The target is a FAS1-like dehydratase domain-containing protein from Kurthia sibirica.

Target sequence: MRIRFHVMLLNWREIQMLKKYLKQWSKPQRHTIQATLVEKLNGVLNLQTHTISPTLPIVFDYGTIAGLPLPLPGLIHGSQRIHYYKKLAIDDKVDCQYCVNSFELKEGKKGQIGLATLLYRGFDVHGDIIYEMESVLILSKMYMERNLKNDS

Starting minibinder sequence: MTIEEAIEFLREGYAEFDEEYQEMAEERVELLNSEDGKKIIAKVLVKYEGSPDFDLSGGVPASIKDEEDKKDYKKVKNAILLANEIKKKILQ

Computed backbone of the complex, before any changes:
């Protein structure tokens, strides 16, 4: 049947999975900073160095929440902030966790987009905070329909 | 997966956005692949080395004082954001 007759504007009620998990921190996952990880990231950034990039925490696996699997087609990374309380070093162990802090539907020129704000934290083995970071992701309408729309 | 494969994967989604977002995303790809962009990315990341704050959410950070570096920061911000999107695909 012609499903295009069923396409409607998204609204906040249709994205209940994100709403359900807002501001809830995930179970921490531990990662070790390996030199090979640092080298791979520097290669993507076109750097000829072995130093740790300030963007390294972004590549850790923070898991998937509420059906928001990243990266996928239909998203653009809108902004990034990282605040360090301590420096990172090779062989450090970091306990990584995240939450979805907020979600907002916006009207673009040709249709709706979503703005998802994710917060991340990393702790050392003693439980002391190493960094906090924030990502804003821009989500297409099709991305939200594919991944975030409610299952009834 | 290669960098080129990851870029192509991300490009599948760019068509889902308004033209202005597609142009922004393609500018990121072009800057990331250019020789000038590679030099600018390195300059910006060196300026953040040792800083407690790394911020690509707004204007030029106060820690960047040189006027040419301010211009370079604005150009490279988008390339760094694209690299972050790509690295998740490549490394996972």
């Amino acid at each position: 049947m012609r499903i295009r007759f069923h396409v409607m504007l998204l609204n906040w009620r249709e994205i209940q999975m994100l709403k359900k998990y807002l501001k809830q921190w995930s179970k921490p996952q531990r990662h070790t900073i390996q030199a090979t990880l640092v080298e791979k990231l520097n290669g993507v950034l076109n750097l000829q160095t072995h130093t740790i990039s300030p963007t390294l925490p972004i590549v850790f696996d923070y898991g998937t929440i509420a059906g928001l699997p990243l990266p996928l087609p239909g998203l653009i990374h809108g902004s990034q902030r990282i605040h360090y309380y301590k420096k990172l070093a090779i062989d450090d162990k970091v306990d990584c966790q995240y939450c979805v802090n907020s979600f907002e539907l916006k009207e673009g020129k040709k249709g709706q987009i979503g703005l998802a704000t994710l917060l991340y934290r990393g702790f050392d083995v003693h439980g002391d905070i190493i960094y906090e970071m924030e990502s804003v992701l821009i989500l297409s309408k099709m991305y939200m329909e594919r991944n975030l729309k409610n299952d009834s | 997966m290669t960098i080129e494969e990851a870029i192509e994967f991300l490009r599948e989604g760019y068509a889902e956005f308004d033209e202005e977002y597609q142009e922004m995303a393609e500018e990121r790809v072009e800057l990331l692949n250019s020789e000038d962009g590679k030099k600018i990315i390195a300059k910006v990341l060196v300026k953040y080395e040792g800083s407690p704050d790394f911020d690509l959410s707004g204007g030029v950070p106060a820690s960047i004082k040189d006027e040419e570096d301010k211009k370079d920061y604005k150009k490279v911000k988008n390339a760094i954001l694209l690299a972050n999107e790509i690295k998740k695909k490549i490394l996972q």

All structures and changes in binding described here are computed predictions, and none has been measured.

## Mutant 1: Y14F and K38L

In the starting design, binder Tyr14 in helix 1 rests against target Ile76, and Lys38 in helix 3 against target Asn46. Swapping both gives a mutant that underperforms badly in silico, with no reliable docked structure. Each swap removes a polar group, a hydroxyl or an amine, but their effects cannot be separated. The starting design remains the running best.

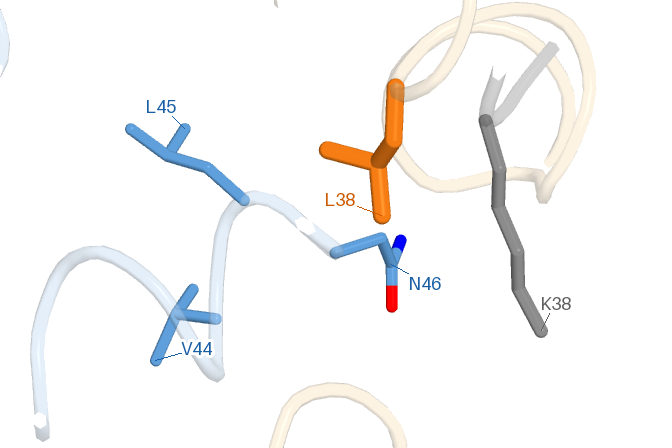
K38L is overlaid on the earlier pose near target Val44, Leu45 and Asn46, with the old side chain gray, the new one orange and target residues blue. In every panel, a dashed line is a polar contact in that particular model; the discussion ignores those that don't recur across predictions.

## Mutant 2: F17I and A83S

Binder Phe17, in a loop, lies against target Gly74, Leu75, Ile76, Ile113, Ile138, Leu139 and Ser140. Ala83, in helix 4, only grazes target Val44 and Leu45. In silico the pair underperforms severely and is dropped. The model cannot place this mutant with confidence. Branched isoleucine may cover the largely hydrophobic patch less well than a flat ring, although the serine could also contribute.

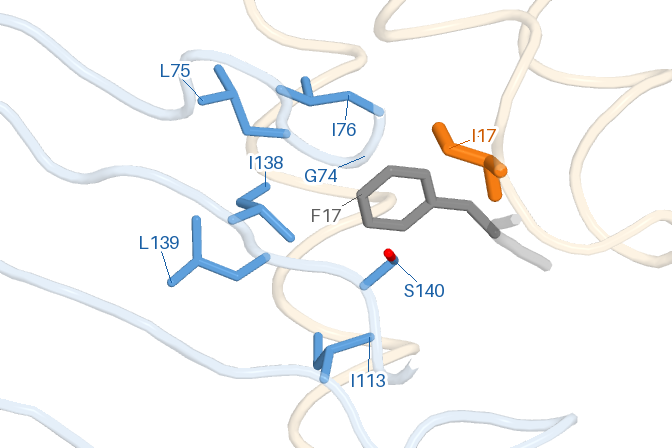
F17I is overlaid on the earlier pose beside target Ile76, Ile113 and Ile138.

## Mutant 3: Y21A and L32F

Both swaps fall in binder helix 2, where Tyr21 leans on target Ile76, Ile113 and Ile138, while Leu32 makes no lasting target contact. This mutant also underperforms by a wide margin in silico and is discarded. Its binding mode is uncertain. Alanine probably leaves the isoleucines uncovered, and the added phenylalanine might disturb the binder's own packing.

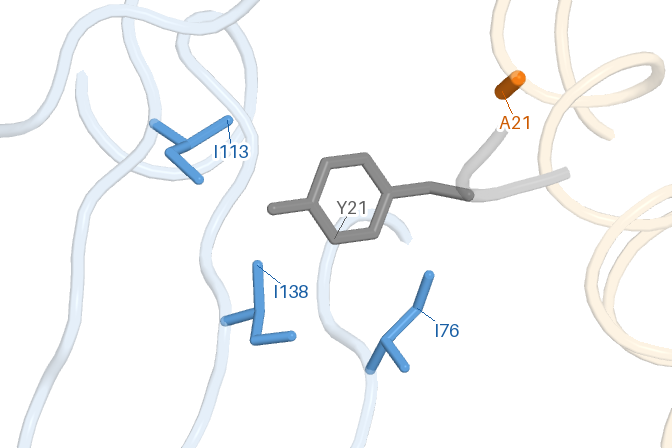
Y21A is overlaid on the earlier pose with target Ile76, Ile113 and Ile138.

## Mutant 4: V46K and P52E

Binder Val46, in helix 3, has no stable contact with the target. Pro52, in the loop before the binder's strand, uses its backbone to hydrogen-bond with target His83 and the backbone of Tyr84. The mutant outperforms the starting design in silico and becomes the running best.

Glu52 keeps both bonds, and Lys46 forms no persistent contact. Elsewhere, binder Glu35 gains a hydrogen bond to target Asn46, and binder Lys38 and Lys88 reach target Leu45 and Ile58. The swapped residues' own contacts do not explain the gain.

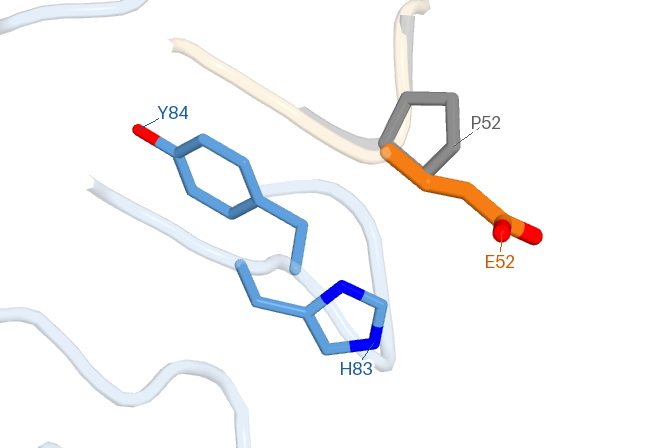
P52E is shown with target His83 and Tyr84.

## Mutant 5: K87A

Binder Lys87, in helix 4, lies across target Leu41, Val44 and Val59. Cut back to alanine, it yields a design that outperforms the running best in silico and replaces it.

Ala87 touches Val44, binder Leu45 settles against target Leu45 and Leu47, and binder Glu49 hydrogen-bonds to target Thr51, though the Glu35 bond disappears. Holding a charge among hydrophobic side chains is costly, so removing it probably helps despite the smaller contact.

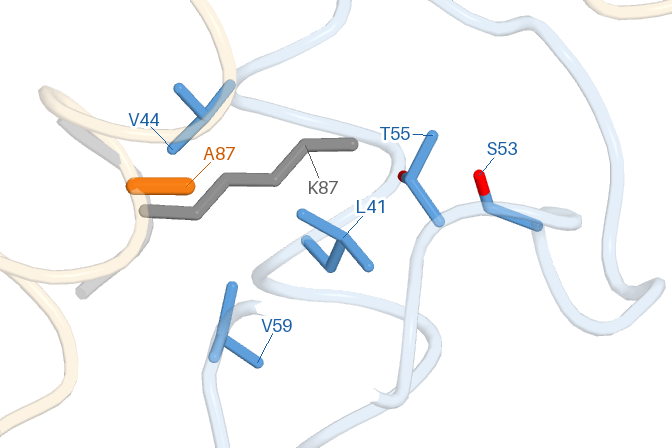
K87A is shown near target Leu41, Val44 and Val59.

## Mutant 6: S57Q

Just past the binder's strand, Ser57 sits against target Arg81. With glutamine there, the design performs about equally in silico, and the running best stands. Gln57 still touches Arg81, suggesting room for either a short or a longer polar side chain.

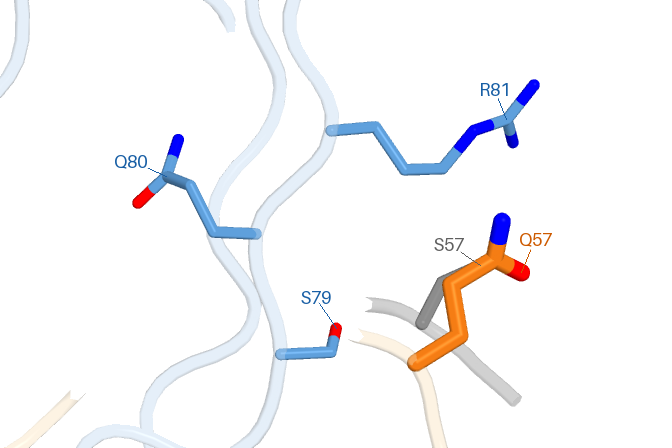
S57Q is shown beside target Ser79, Gln80 and Arg81.

## Mutant 7: S57Q and E85I

The same swap next to target Arg81 is combined with one at binder Glu85, which contacts and hydrogen-bonds to target His77 from helix 4. The combination underperforms in silico and is not kept.

Gln57 now hydrogen-bonds to Arg81 and touches Ser79, while Ile85 stays against His77 but cannot hydrogen-bond through its side chain. Because S57Q alone is neutral, E85I is the likely cause: the histidine appears to prefer a polar partner.

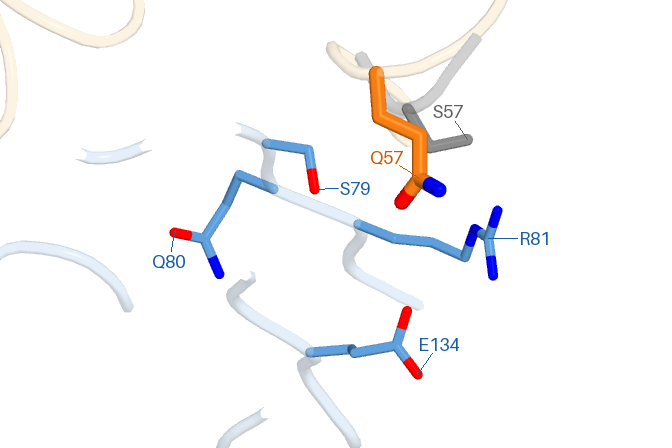
S57Q is shown with target Ser79, Gln80, Arg81 and Glu134.

## Mutant 8: F9V and A42W

Binder Phe9, in helix 1, contacts target Pro73, and Ala42, in helix 3, brushes target Asn46 and Leu47. Heavy underperformance in silico rules this mutant out.

Val9 scarcely reaches Pro73, while Trp42 presses on Leu47. Either lost packing or crowding by the large indole ring could be responsible, and this pair alone cannot say which.

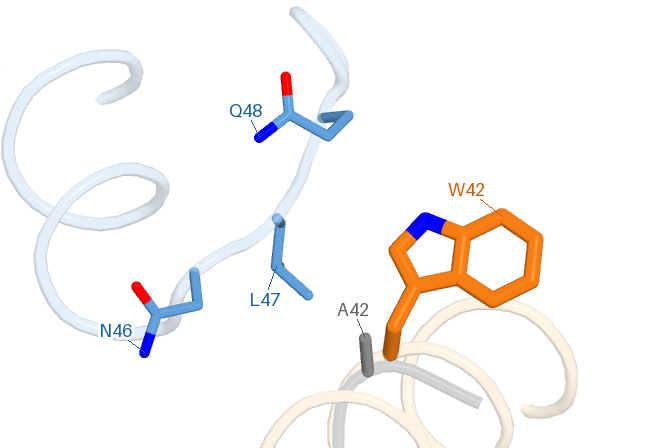
A42W is shown near target Asn46, Leu47 and Gln48.

## Mutant 9: E49Q

Binder Glu49, in the loop after helix 3, touches and hydrogen-bonds to target Thr51. The glutamine mutant is roughly level with the running best in silico and is not adopted. Gln49 retains the contact without the bond, so neither that bond nor the charge seems essential.

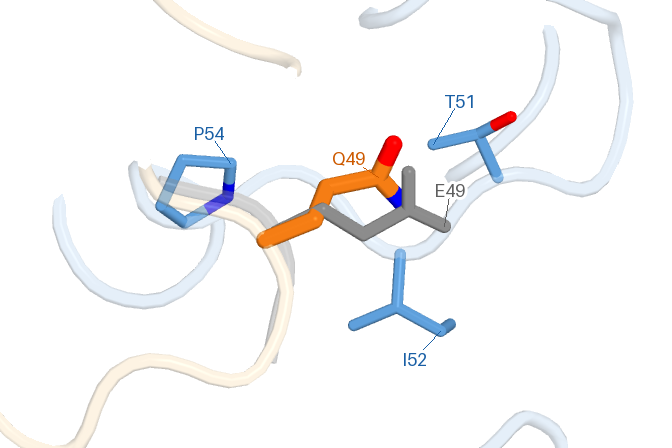
E49Q is shown with target Thr51, Ile52 and Pro54.

## Mutant 10: N84R and Q92N

From helix 4, binder Asn84 hydrogen-bonds to target Thr55 and nestles against it and Ile58. The terminal Gln92 bonds to the backbone of target Val59 and Phe60. Together the swaps underperform in silico, leaving the running best in place.

Arg84 keeps only Ile58, and Asn92 loses steady contact. Arginine may be too long for its partner and asparagine too short, and either mismatch could explain the result.

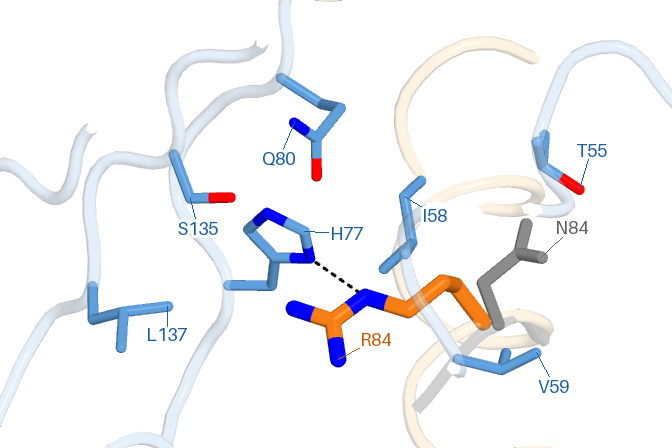
N84R is shown among target residues including Thr55, Ile58 and Val59.

## Mutant 11: E16S and K88I

Binder Glu16, in helix 1, forms a salt bridge with target Arg146, hydrogen-bonds to Ser140 and touches Met142. Binder Lys88, in helix 4, rests on target Val59. In silico this mutant underperforms, and it is set aside.

Ser16 preserves the Ser140 and Met142 contacts but not the salt bridge, while Ile88 shifts to target Ile58. The missing charge pair is a plausible cause, though the swaps are not tested separately.

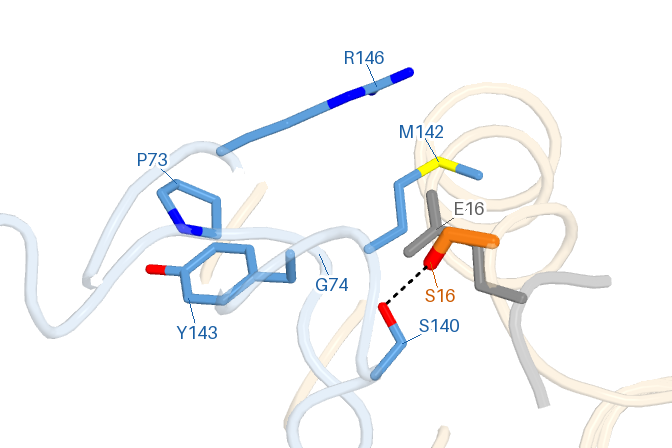
E16S is shown near target Ser140, Met142 and Arg146.

## Mutant 12: Y48H and E52M

Binder Tyr48, in helix 3, lies on target Pro54, while Glu52 holds target His83 and Tyr84 through its backbone. The double swap outperforms in silico and is carried forward as the running best.

His48 stays on Pro54. Met52 keeps the backbone bonds and adds packing against target Tyr84, Tyr85 and Lys86. A flexible nonpolar side chain suits aromatic residues and the hydrocarbon stem of lysine, which may explain the gain, although His48 could share the credit.

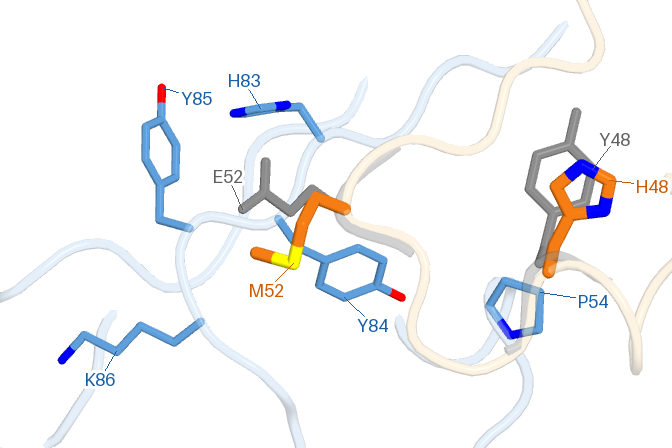
E52M and Y48H are shown with target Pro54, His83, Tyr84, Tyr85 and Lys86.

## Mutant 13: M52K

Binder Met52, with its backbone bonds and its packing on target Tyr84, Tyr85 and Lys86, becomes lysine. This single swap underperforms sharply in silico, so methionine stays.

Lys52 retains only the backbone bond to Tyr84. Proline and glutamate also lack methionine's packing, so an additional penalty is plausible: lysine brings positive charge near target Lys86.

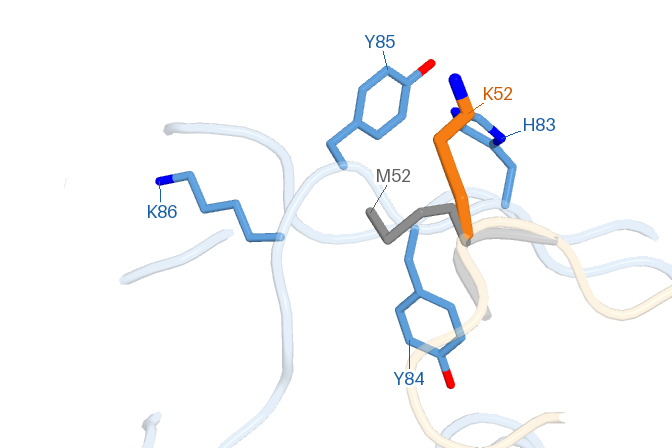
M52K is shown beside target His83, Tyr84, Tyr85 and Lys86.

## Mutant 14: I3V and I80K

Binder Ile3, in helix 1, contacts target Val44, and Ile80, in helix 4, only skims target Thr55. The mutant greatly underperforms in silico and is rejected.

Val3 nearly loses Val44, while Lys80 reaches target Leu45 and Thr55. Binder Leu45 and His48 lose their respective contacts with target Leu45 and Pro54. A charge intruding on this nonpolar packing may be the trouble, though the shorter valine could matter too.

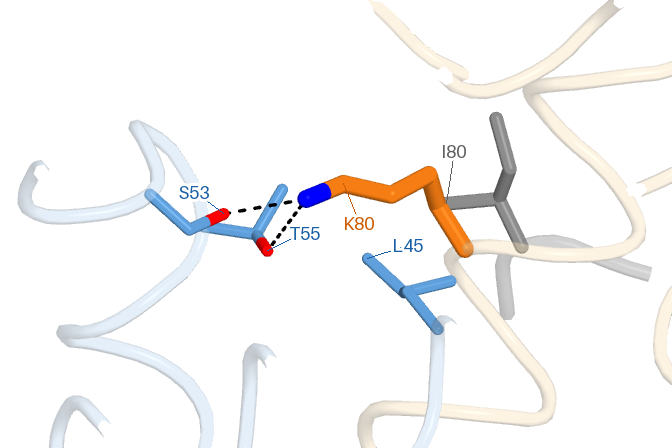
I80K is shown near target Leu45, Ser53 and Thr55.

## Mutant 15: F9V

Binder Phe9, still against target Pro73, is now swapped alone. In silico the mutant performs much like the running best, which is retained. Val9 has no lasting target contact, so the ring appears dispensable. This points to A42W as the main problem in mutant 8, although the two tests use different backgrounds.

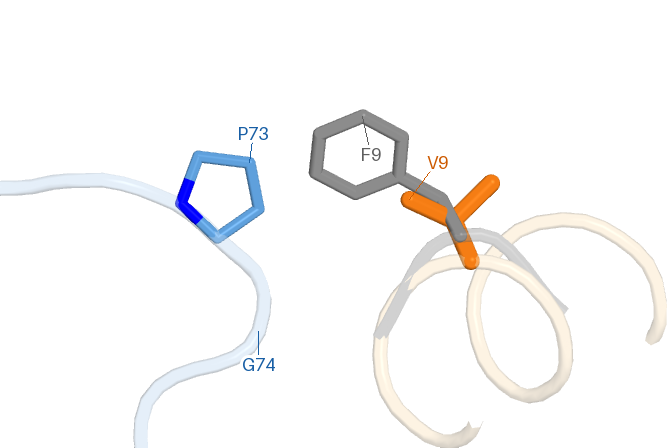
F9V is shown with target Pro73 and Gly74.

## The resulting design

The overall best is mutant 12, which differs from the start by V46K, Y48H, P52M and K87A. It far outperforms the starting design in silico, and its interface is modelled with confidence.

Final sequence: MTIEEAIEFLREGYAEFDEEYQEMAEERVELLNSEDGKKIIAKVLKKHEGSMDFDLSGGVPASIKDEEDKKDYKKVKNAILLANEIAKKILQ

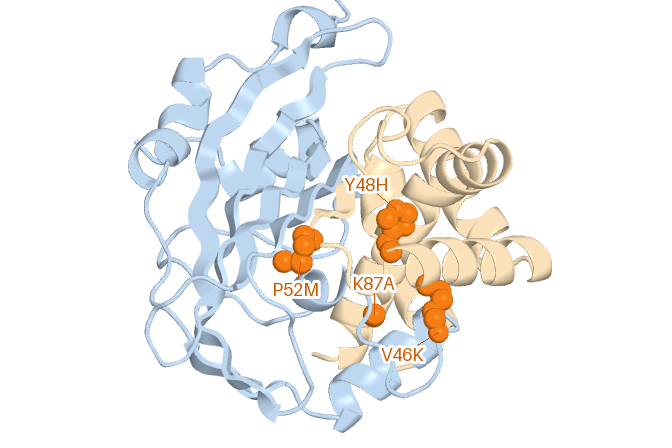
The final complex is shown with the target pale blue, the binder pale orange and side chains that differ from the start as orange spheres.

## What this target wants

The predictions favor a binder whose backbone, from positions 52 to 56, pairs with the target strand at Gln80, Ile82 and Tyr84. The clearest side-chain preferences are methionine over lysine at binder position 52, beside target Tyr84 to Lys86, and alanine over lysine at 87, against target Leu41 and Val44. Binder Glu85 appears to suit target His77 better than isoleucine does.

Paired swaps give more tentative support to aromatic rings at binder 17 and 21 over target Ile76, Ile113 and Ile138, an acid at 16 facing target Arg146, and asparagine at 84 facing target Thr55. Binder positions 9, 49 and 57 tolerate the swaps tried. The predictions disfavor positive charge at 52 and 87, and probably also lysine at 80 and a bulky side chain at 42.